Tuning a nanobody against a surface-adhesin protein E-like domain

The target is a surface-adhesin protein E-like domain-containing protein from Pseudomonadota: MRKILLLALLVSLLTPAQAEWIRMDGGAKQGGAHYFDPESMQKDGHFRRIWVLSSYDQKQSGGYQSVKSLYELDCKEGKARSYTMLLYSDPKAETSVIGAQHDPSTDWFSYPTNSPLSHIAKTVCEK

The starting binder is a 120-residue nanobody: QVQLQESGGGLVQPGGSLRLSCAASGSISGSLKVGWYRQDPGKGRELVALIILDFEINYAGSVKGRFTISRDNAKNTVYLEMSSLKPEDTAVYYCNARFAGSDGKIESFWGQGTQVTVSS

Predicted starting complex, target first:
Amino acid sequence: MRKILLLALLVSLLTPAQAEWIRMDGGAKQGGAHYFDPESMQKDGHFRRIWVLSSYDQKQSGGYQSVKSLYELDCKEGKARSYTMLLYSDPKAETSVIGAQHDPSTDWFSYPTNSPLSHIAKTVCEK
Amino acid sequence: QVQLQESGGGLVQPGGSLRLSCAASGSISGSLKVGWYRQDPGKGRELVALIILDFEINYAGSVKGRFTISRDNAKNTVYLEMSSLKPEDTAVYYCNARFAGSDGKIESFWGQGTQVTVSS
């Protein structure tokens, strides 16, 4: 128990060596930790698609403890959307998917300056 | 299942303010998405403001800087603070919440709507 908790904490501090996850500033203020994987980035014209991992210390309603969200960013218009979410019962998205949403008609929206999405855009839109 | 009920709509002068509330019959903590949409007669519903997990808050461009979404999980309530209201903000406002269902599907719940009218 303590060794597992310590290892999980050390993995958070020493890495995201697995999956190249980068912790985002200004993410969860109330329990979640949020990451993106710049190595998963896909470019399509002025669009970028990138995975975001949201991880929780405790199970949430519906039994998930992590969510992988596929964000699409419009680098030209400064907008984003998330039309795919994959739900996992573990905090690292390493088990089987227990739920999913996929809706490519999802609305685009603007995100605030100094938001987590603005930080992702700064990383992925220059490439 | 979750039932949503909006309140706080009404008639307001241009430049005025309103606060909408969306009371949920159950916990809204752990929602995947929760937010506000609005609909003019003869048009589809458009996104106004959205909270995604505890990760991001997003606004339609037309309301950015004037509207603020928030939630109080202890009260199972979502709020929309609207300021600098314009006649173009006249619509029925709907609360929506999306959750992970026990069968692995995303469940979407809508309120009945509350009318906001900004008279010029």

Numbering runs sequentially along each chain, without an antibody scheme. All structures here are computed, so every effect on binding is a prediction rather than a measurement.

The site is a face of target strands bordered by loops and a helix. The binder's CDR2 lies across it, reaching target H34, Y56, Y71 and L117. CDR1 meets target Y64 and M85, and CDR3 runs beside target A100.

The first trial pairs G30K with F55I. Binder G30 hydrogen-bonds through its backbone to target Y64, while F55 in CDR2 nestles among target M24, H34, V52, Y71, P116 and L117. Does this variant retain less predicted affinity than the start?

Yes, far less, so both mutations are dropped. K30 rests on target S61, I55 keeps only target H34, and binder E56 loses its bond to target S115. A poorly filled pocket is a plausible cause, though either mutation could contribute.

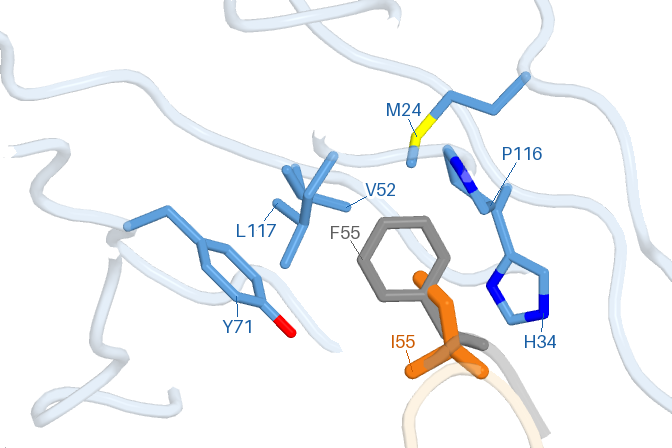
F55I, with the old side chain gray, the new one orange, and target M24, H34, V52, Y71, P116 and L117 blue. Each close-up shows one of several predicted models, with close polar atoms joined by dashes; some don't hold up in repeat predictions, and the text doesn't count them.

In CDR2, E56 hydrogen-bonds to target S115 and leans on L117. With E56A, does the modeled binder become less sticky?

No, it is predicted to be stickier, and becomes the best design so far. Alanine sits against target Y71 and L117, and binder Y59 gains contact with target P112. This greasy patch probably prefers a small nonpolar group to a charge.

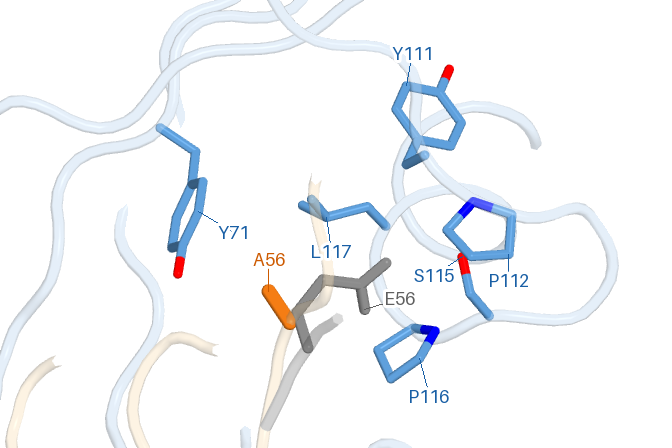
E56A near target Y71, P112, S115 and L117.

D54 in CDR2 hydrogen-bonds to target H34, Y56 and the G32 backbone, while I106 in CDR3 touches target Q101. Do D54N and I106F together improve recognition?

No, predicted recognition worsens, and neither is kept. N54 retains only its backbone bond to target H34. F106 spreads over target L87, A100 and Q101, while binder L32 loses its hold on L87. The lost aspartate bonds may be the main cost, but the pair leaves that open.

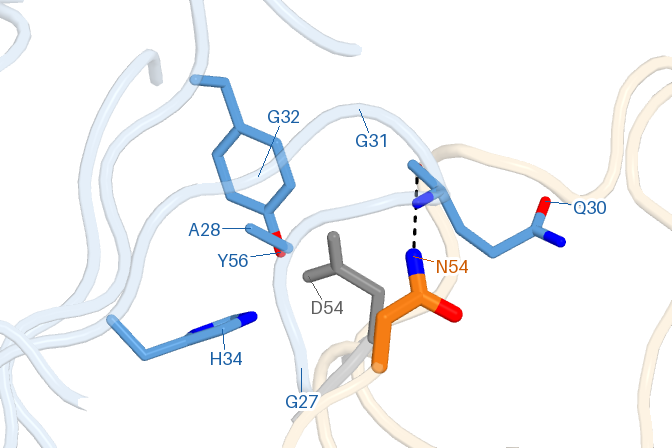
D54N near target G32, H34 and Y56.

N58 in CDR2 lies against target F109, and S102 in CDR3 has no steady partner. Does combining N58K with S102D weaken the interaction?

No, the modeled interaction tightens, and both carry forward. K58 keeps target F109 and bonds to S105, while D102 grazes target G62. Binder A56 loosens from target L117, and binder Y59 from target S110 and P112. With such mixed changes, the source of the gain is unclear.

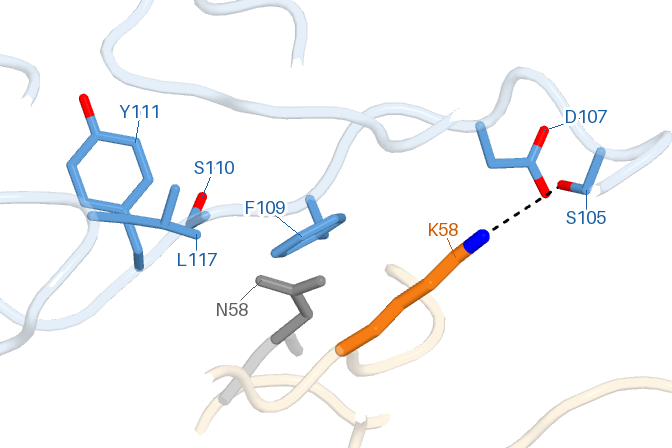
N58K near target S105 and F109.

Within CDR2, L53 rests on target V67 and M85, and Y59 brushes target F109. What happens to binding with L53F and Y59H?

Predicted binding gets much weaker, and the pair is discarded. The binder has no reliable placement, so its new contacts cannot be read. Phenylalanine may be too bulky against these strands, although the histidine could also be responsible.

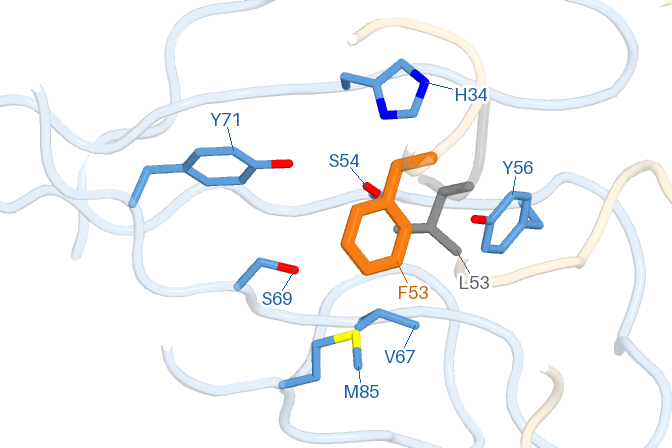
L53F near target V67, Y71 and M85.

L53G removes that same leucine from target V67 and M85, while A56V enlarges a CDR2 residue now just skimming target Y71, F109 and L117. Would you call the result a stronger or weaker binder?

Much weaker, by prediction, so neither stays. G53 only grazes target Y56. V56 meets target Y71 and L117, but binder F55 loses both, and D54 loses its backbone bond to target H34. A new bond from binder K33 to target Q101 does not compensate. Glycine may leave a gap, and valine may crowd F55.

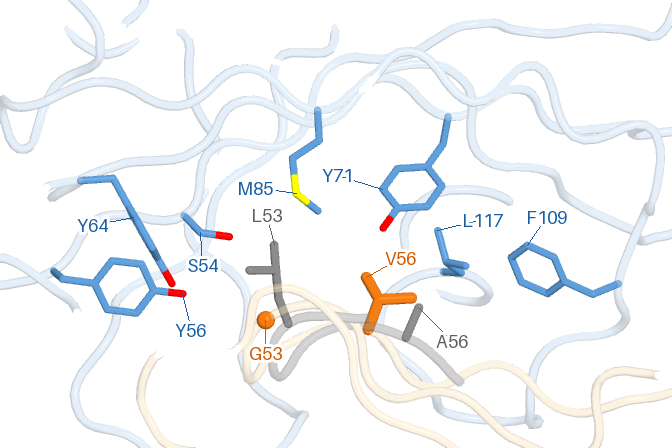
L53G and A56V near target Y56, Y71, M85 and L117.

Binder K58 bonds to target S105 and lies against F109. Does the K58G variant retain less affinity than the best design so far?

No, it is predicted to hold more, and glycine carries forward. G58 hardly touches target F109 and S110, but binder L50 now reaches target F109, and framework L47 reaches target D107. Binder K33 trades a salt bridge with target D103 for a bond to the S82 backbone. Removing the side chain seems to let its neighbors settle closer.

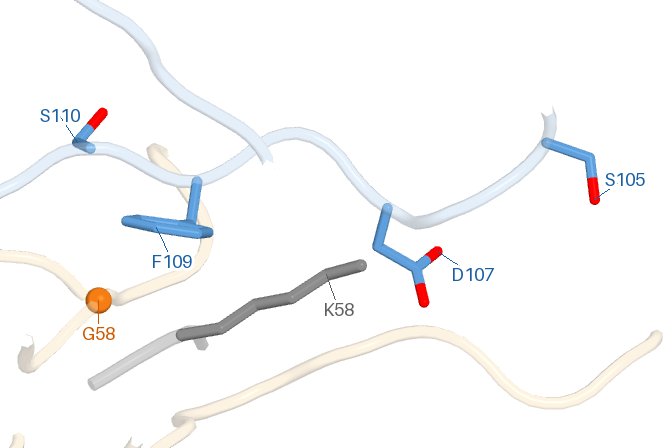
K58G near target S105, D107, F109 and S110.

Binder F55 occupies its pocket of target M24, H34, V52, Y71, P116 and L117. With F55L, does the binder become less sticky?

No, it is predicted to be about equally sticky, and F55 stays. Leucine gives up target V52 and L117 but keeps the rest, which is apparently enough. The earlier I55 variant may therefore have suffered from isoleucine's branching near the backbone, or from the accompanying G30K.

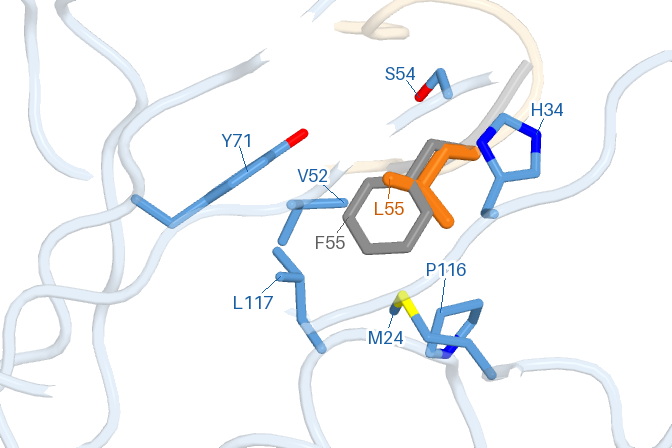
F55L among target M24, H34, V52, Y71, P116 and L117.

G104 in CDR3 skims target I98, G99 and A100. Does G104S improve recognition?

No, computed recognition is essentially unaffected, and glycine remains. Serine adds a hydrogen bond to the target I98 backbone, which may simply replace one with water.

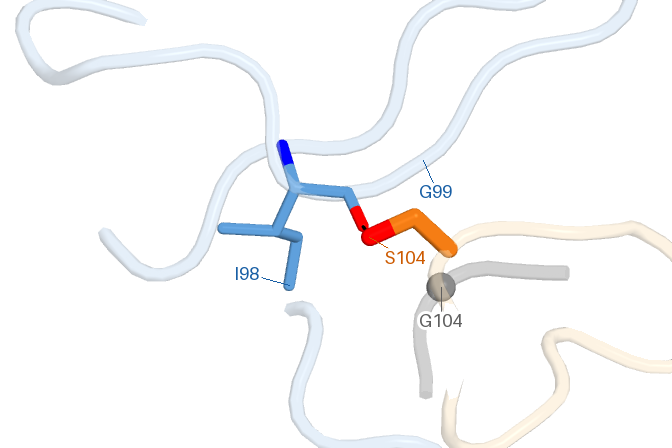
G104S near target I98 and G99.

R98 in CDR3 forms a salt bridge with target D103. Does R98V weaken the interaction?

No, the predicted interaction hardly changes, and the mutation is set aside. Valine loses the bridge and just brushes target Q101. The charge pair may earn little more than it costs to pull away from water.

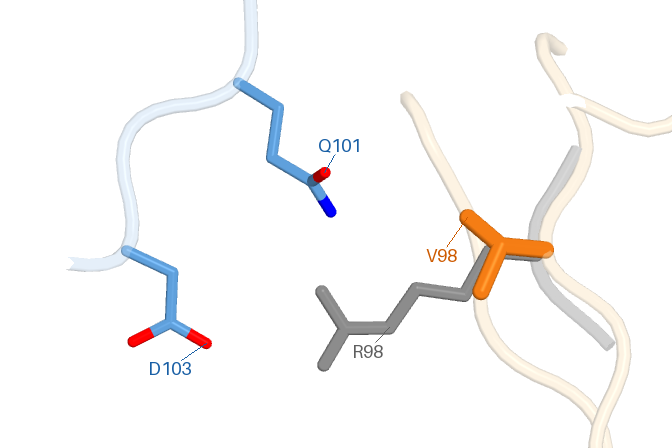
R98V near target Q101 and D103.

D102 in CDR3 makes only glancing contact with target G62. What happens to binding if we go with D102L?

Very little, according to the prediction, so D102 stays. Leucine finds no lasting partner, suggesting that this position is peripheral.

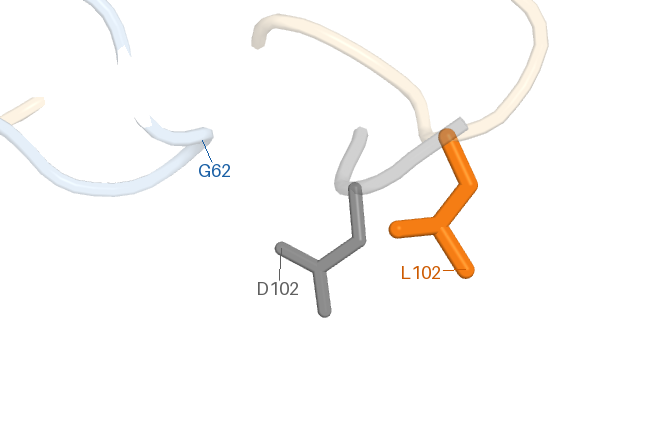
D102L near target G62.

S29 in CDR1 lightly touches target Q60. Would S29Y make a stronger or weaker binder?

Neither: predicted binding is comparable, and serine remains. Tyrosine skims target Q30, G31, G32, Y56 and Q60, probably without burying enough of its ring to matter.

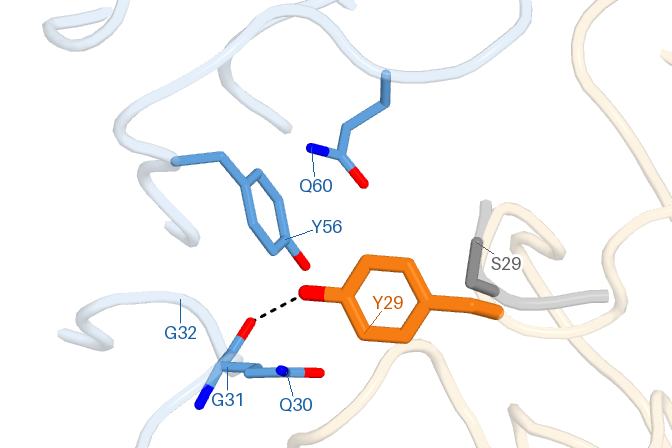
S29Y near target Q30, G31, G32, Y56 and Q60.

Back in CDR2, F55 fills the pocket around target V52, Y71 and L117, and Y59 pairs its backbone with that of target S110. Does a variant with F55R and Y59F retain less affinity?

Yes, its predicted affinity is lower, and both are dropped. Arginine bonds to the target M24 backbone and touches D25, H34 and P116, but leaves V52, Y71 and L117. Since F59 preserves the backbone pairing, a charge at the nonpolar pocket is the likelier cause, though it is not tested alone.

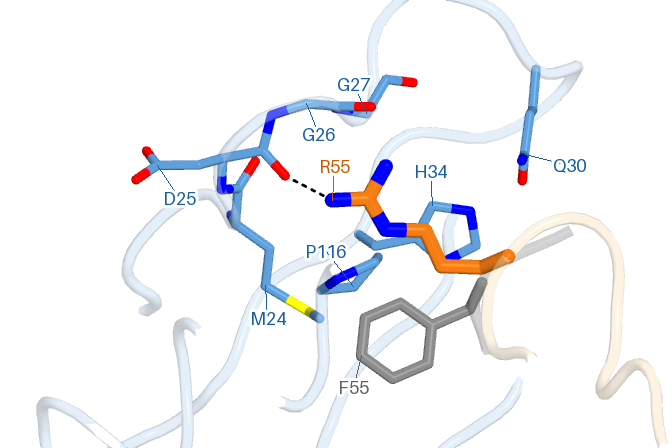
F55R near target M24, D25, H34 and P116.

I52 in CDR2 sits against target Y71 and F109. With I52L, does the binder lose stickiness?

No, it is modeled as about equally sticky, and isoleucine stays. Leucine adds target M85, while binder K33 loses both that residue and its bond to target S82. The changes plausibly cancel.

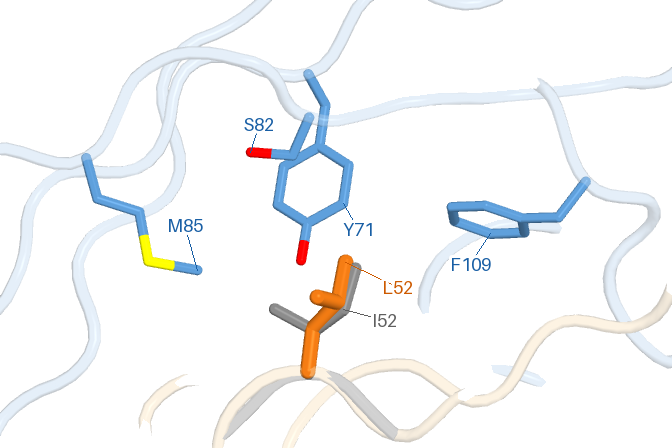
I52L near target Y71, S82, M85 and F109.

G30 in CDR1 holds target Y64 through a backbone hydrogen bond. Does G30Y confer better recognition?

No, predicted recognition is much the same, and glycine remains. Tyrosine keeps the bond and adds contact with target Q60 and S61. There appears to be room for a ring here, but little reward.

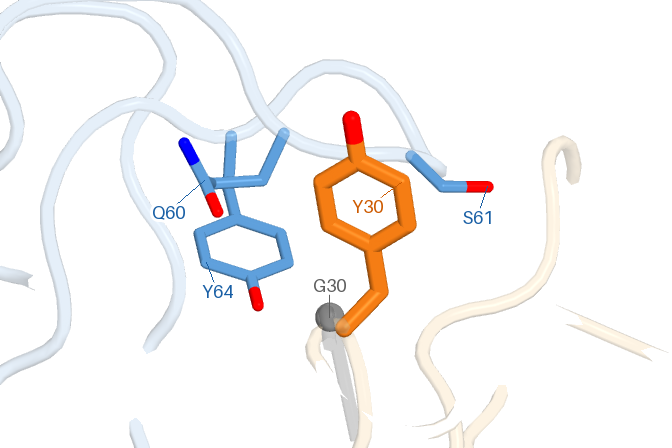
G30Y near target Q60, S61 and Y64.

R98G removes the CDR3 side chain that pairs with target D103. Does it weaken the interaction?

No, the computed interaction is essentially unaffected, and arginine stays. G98 has no steady contact, while binder G104 gains a backbone bond with target A100. As with valine, the salt bridge looks dispensable.

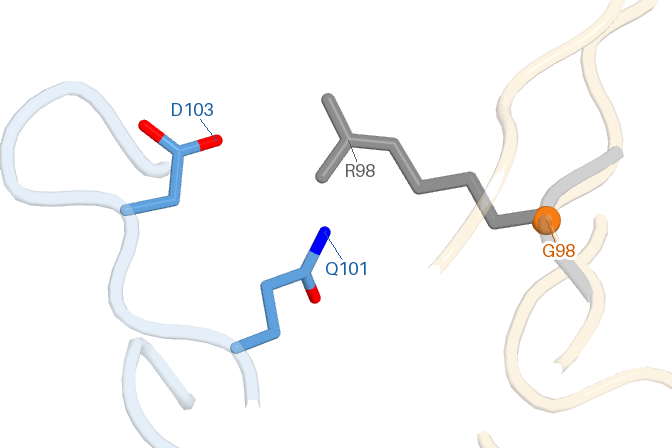
R98G near target Q101 and D103.

The best design overall carries E56A, N58G and S102D. It is predicted to bind far better than the start, with a confidently modeled interface.

Its sequence is: QVQLQESGGGLVQPGGSLRLSCAASGSISGSLKVGWYRQDPGKGRELVALIILDFAIGYAGSVKGRFTISRDNAKNTVYLEMSSLKPEDTAVYYCNARFAGDDGKIESFWGQGTQVTVSS

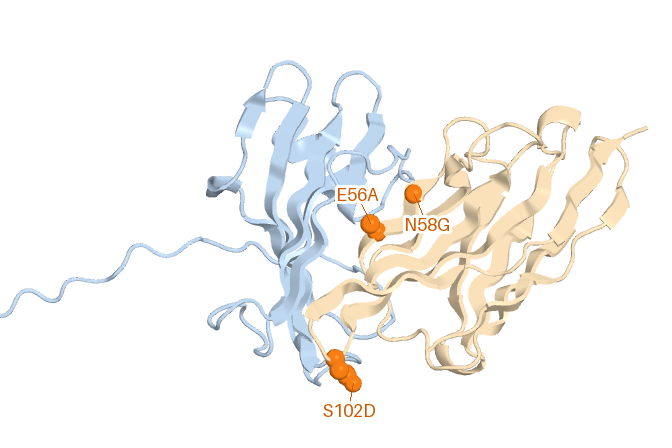
The final complex, with the target pale blue, the binder pale orange and the side chains that differ from the start as orange spheres.

The predictions favor an interface built on the binder's CDR2. They suggest leucine at 53 against target V67 and M85, aspartate at 54 for target G32, H34 and Y56, and phenylalanine or leucine at 55 in the pocket beside target L117. The evidence for 53 and 54 comes only from paired mutations. Around this core, they favor isoleucine or leucine at binder position 52, alanine at 56, and glycine at 58, where less bulk seems to allow a closer fit against target F109.

They argue against a charge at binder position 55 or 56, a large size change at 53, and losing the side-chain bonds of D54. The extra contacts tried at binder positions 29, 30 and 104 bring no clear predicted gain, so a close fit in CDR2 appears to matter more than added contacts at the rim.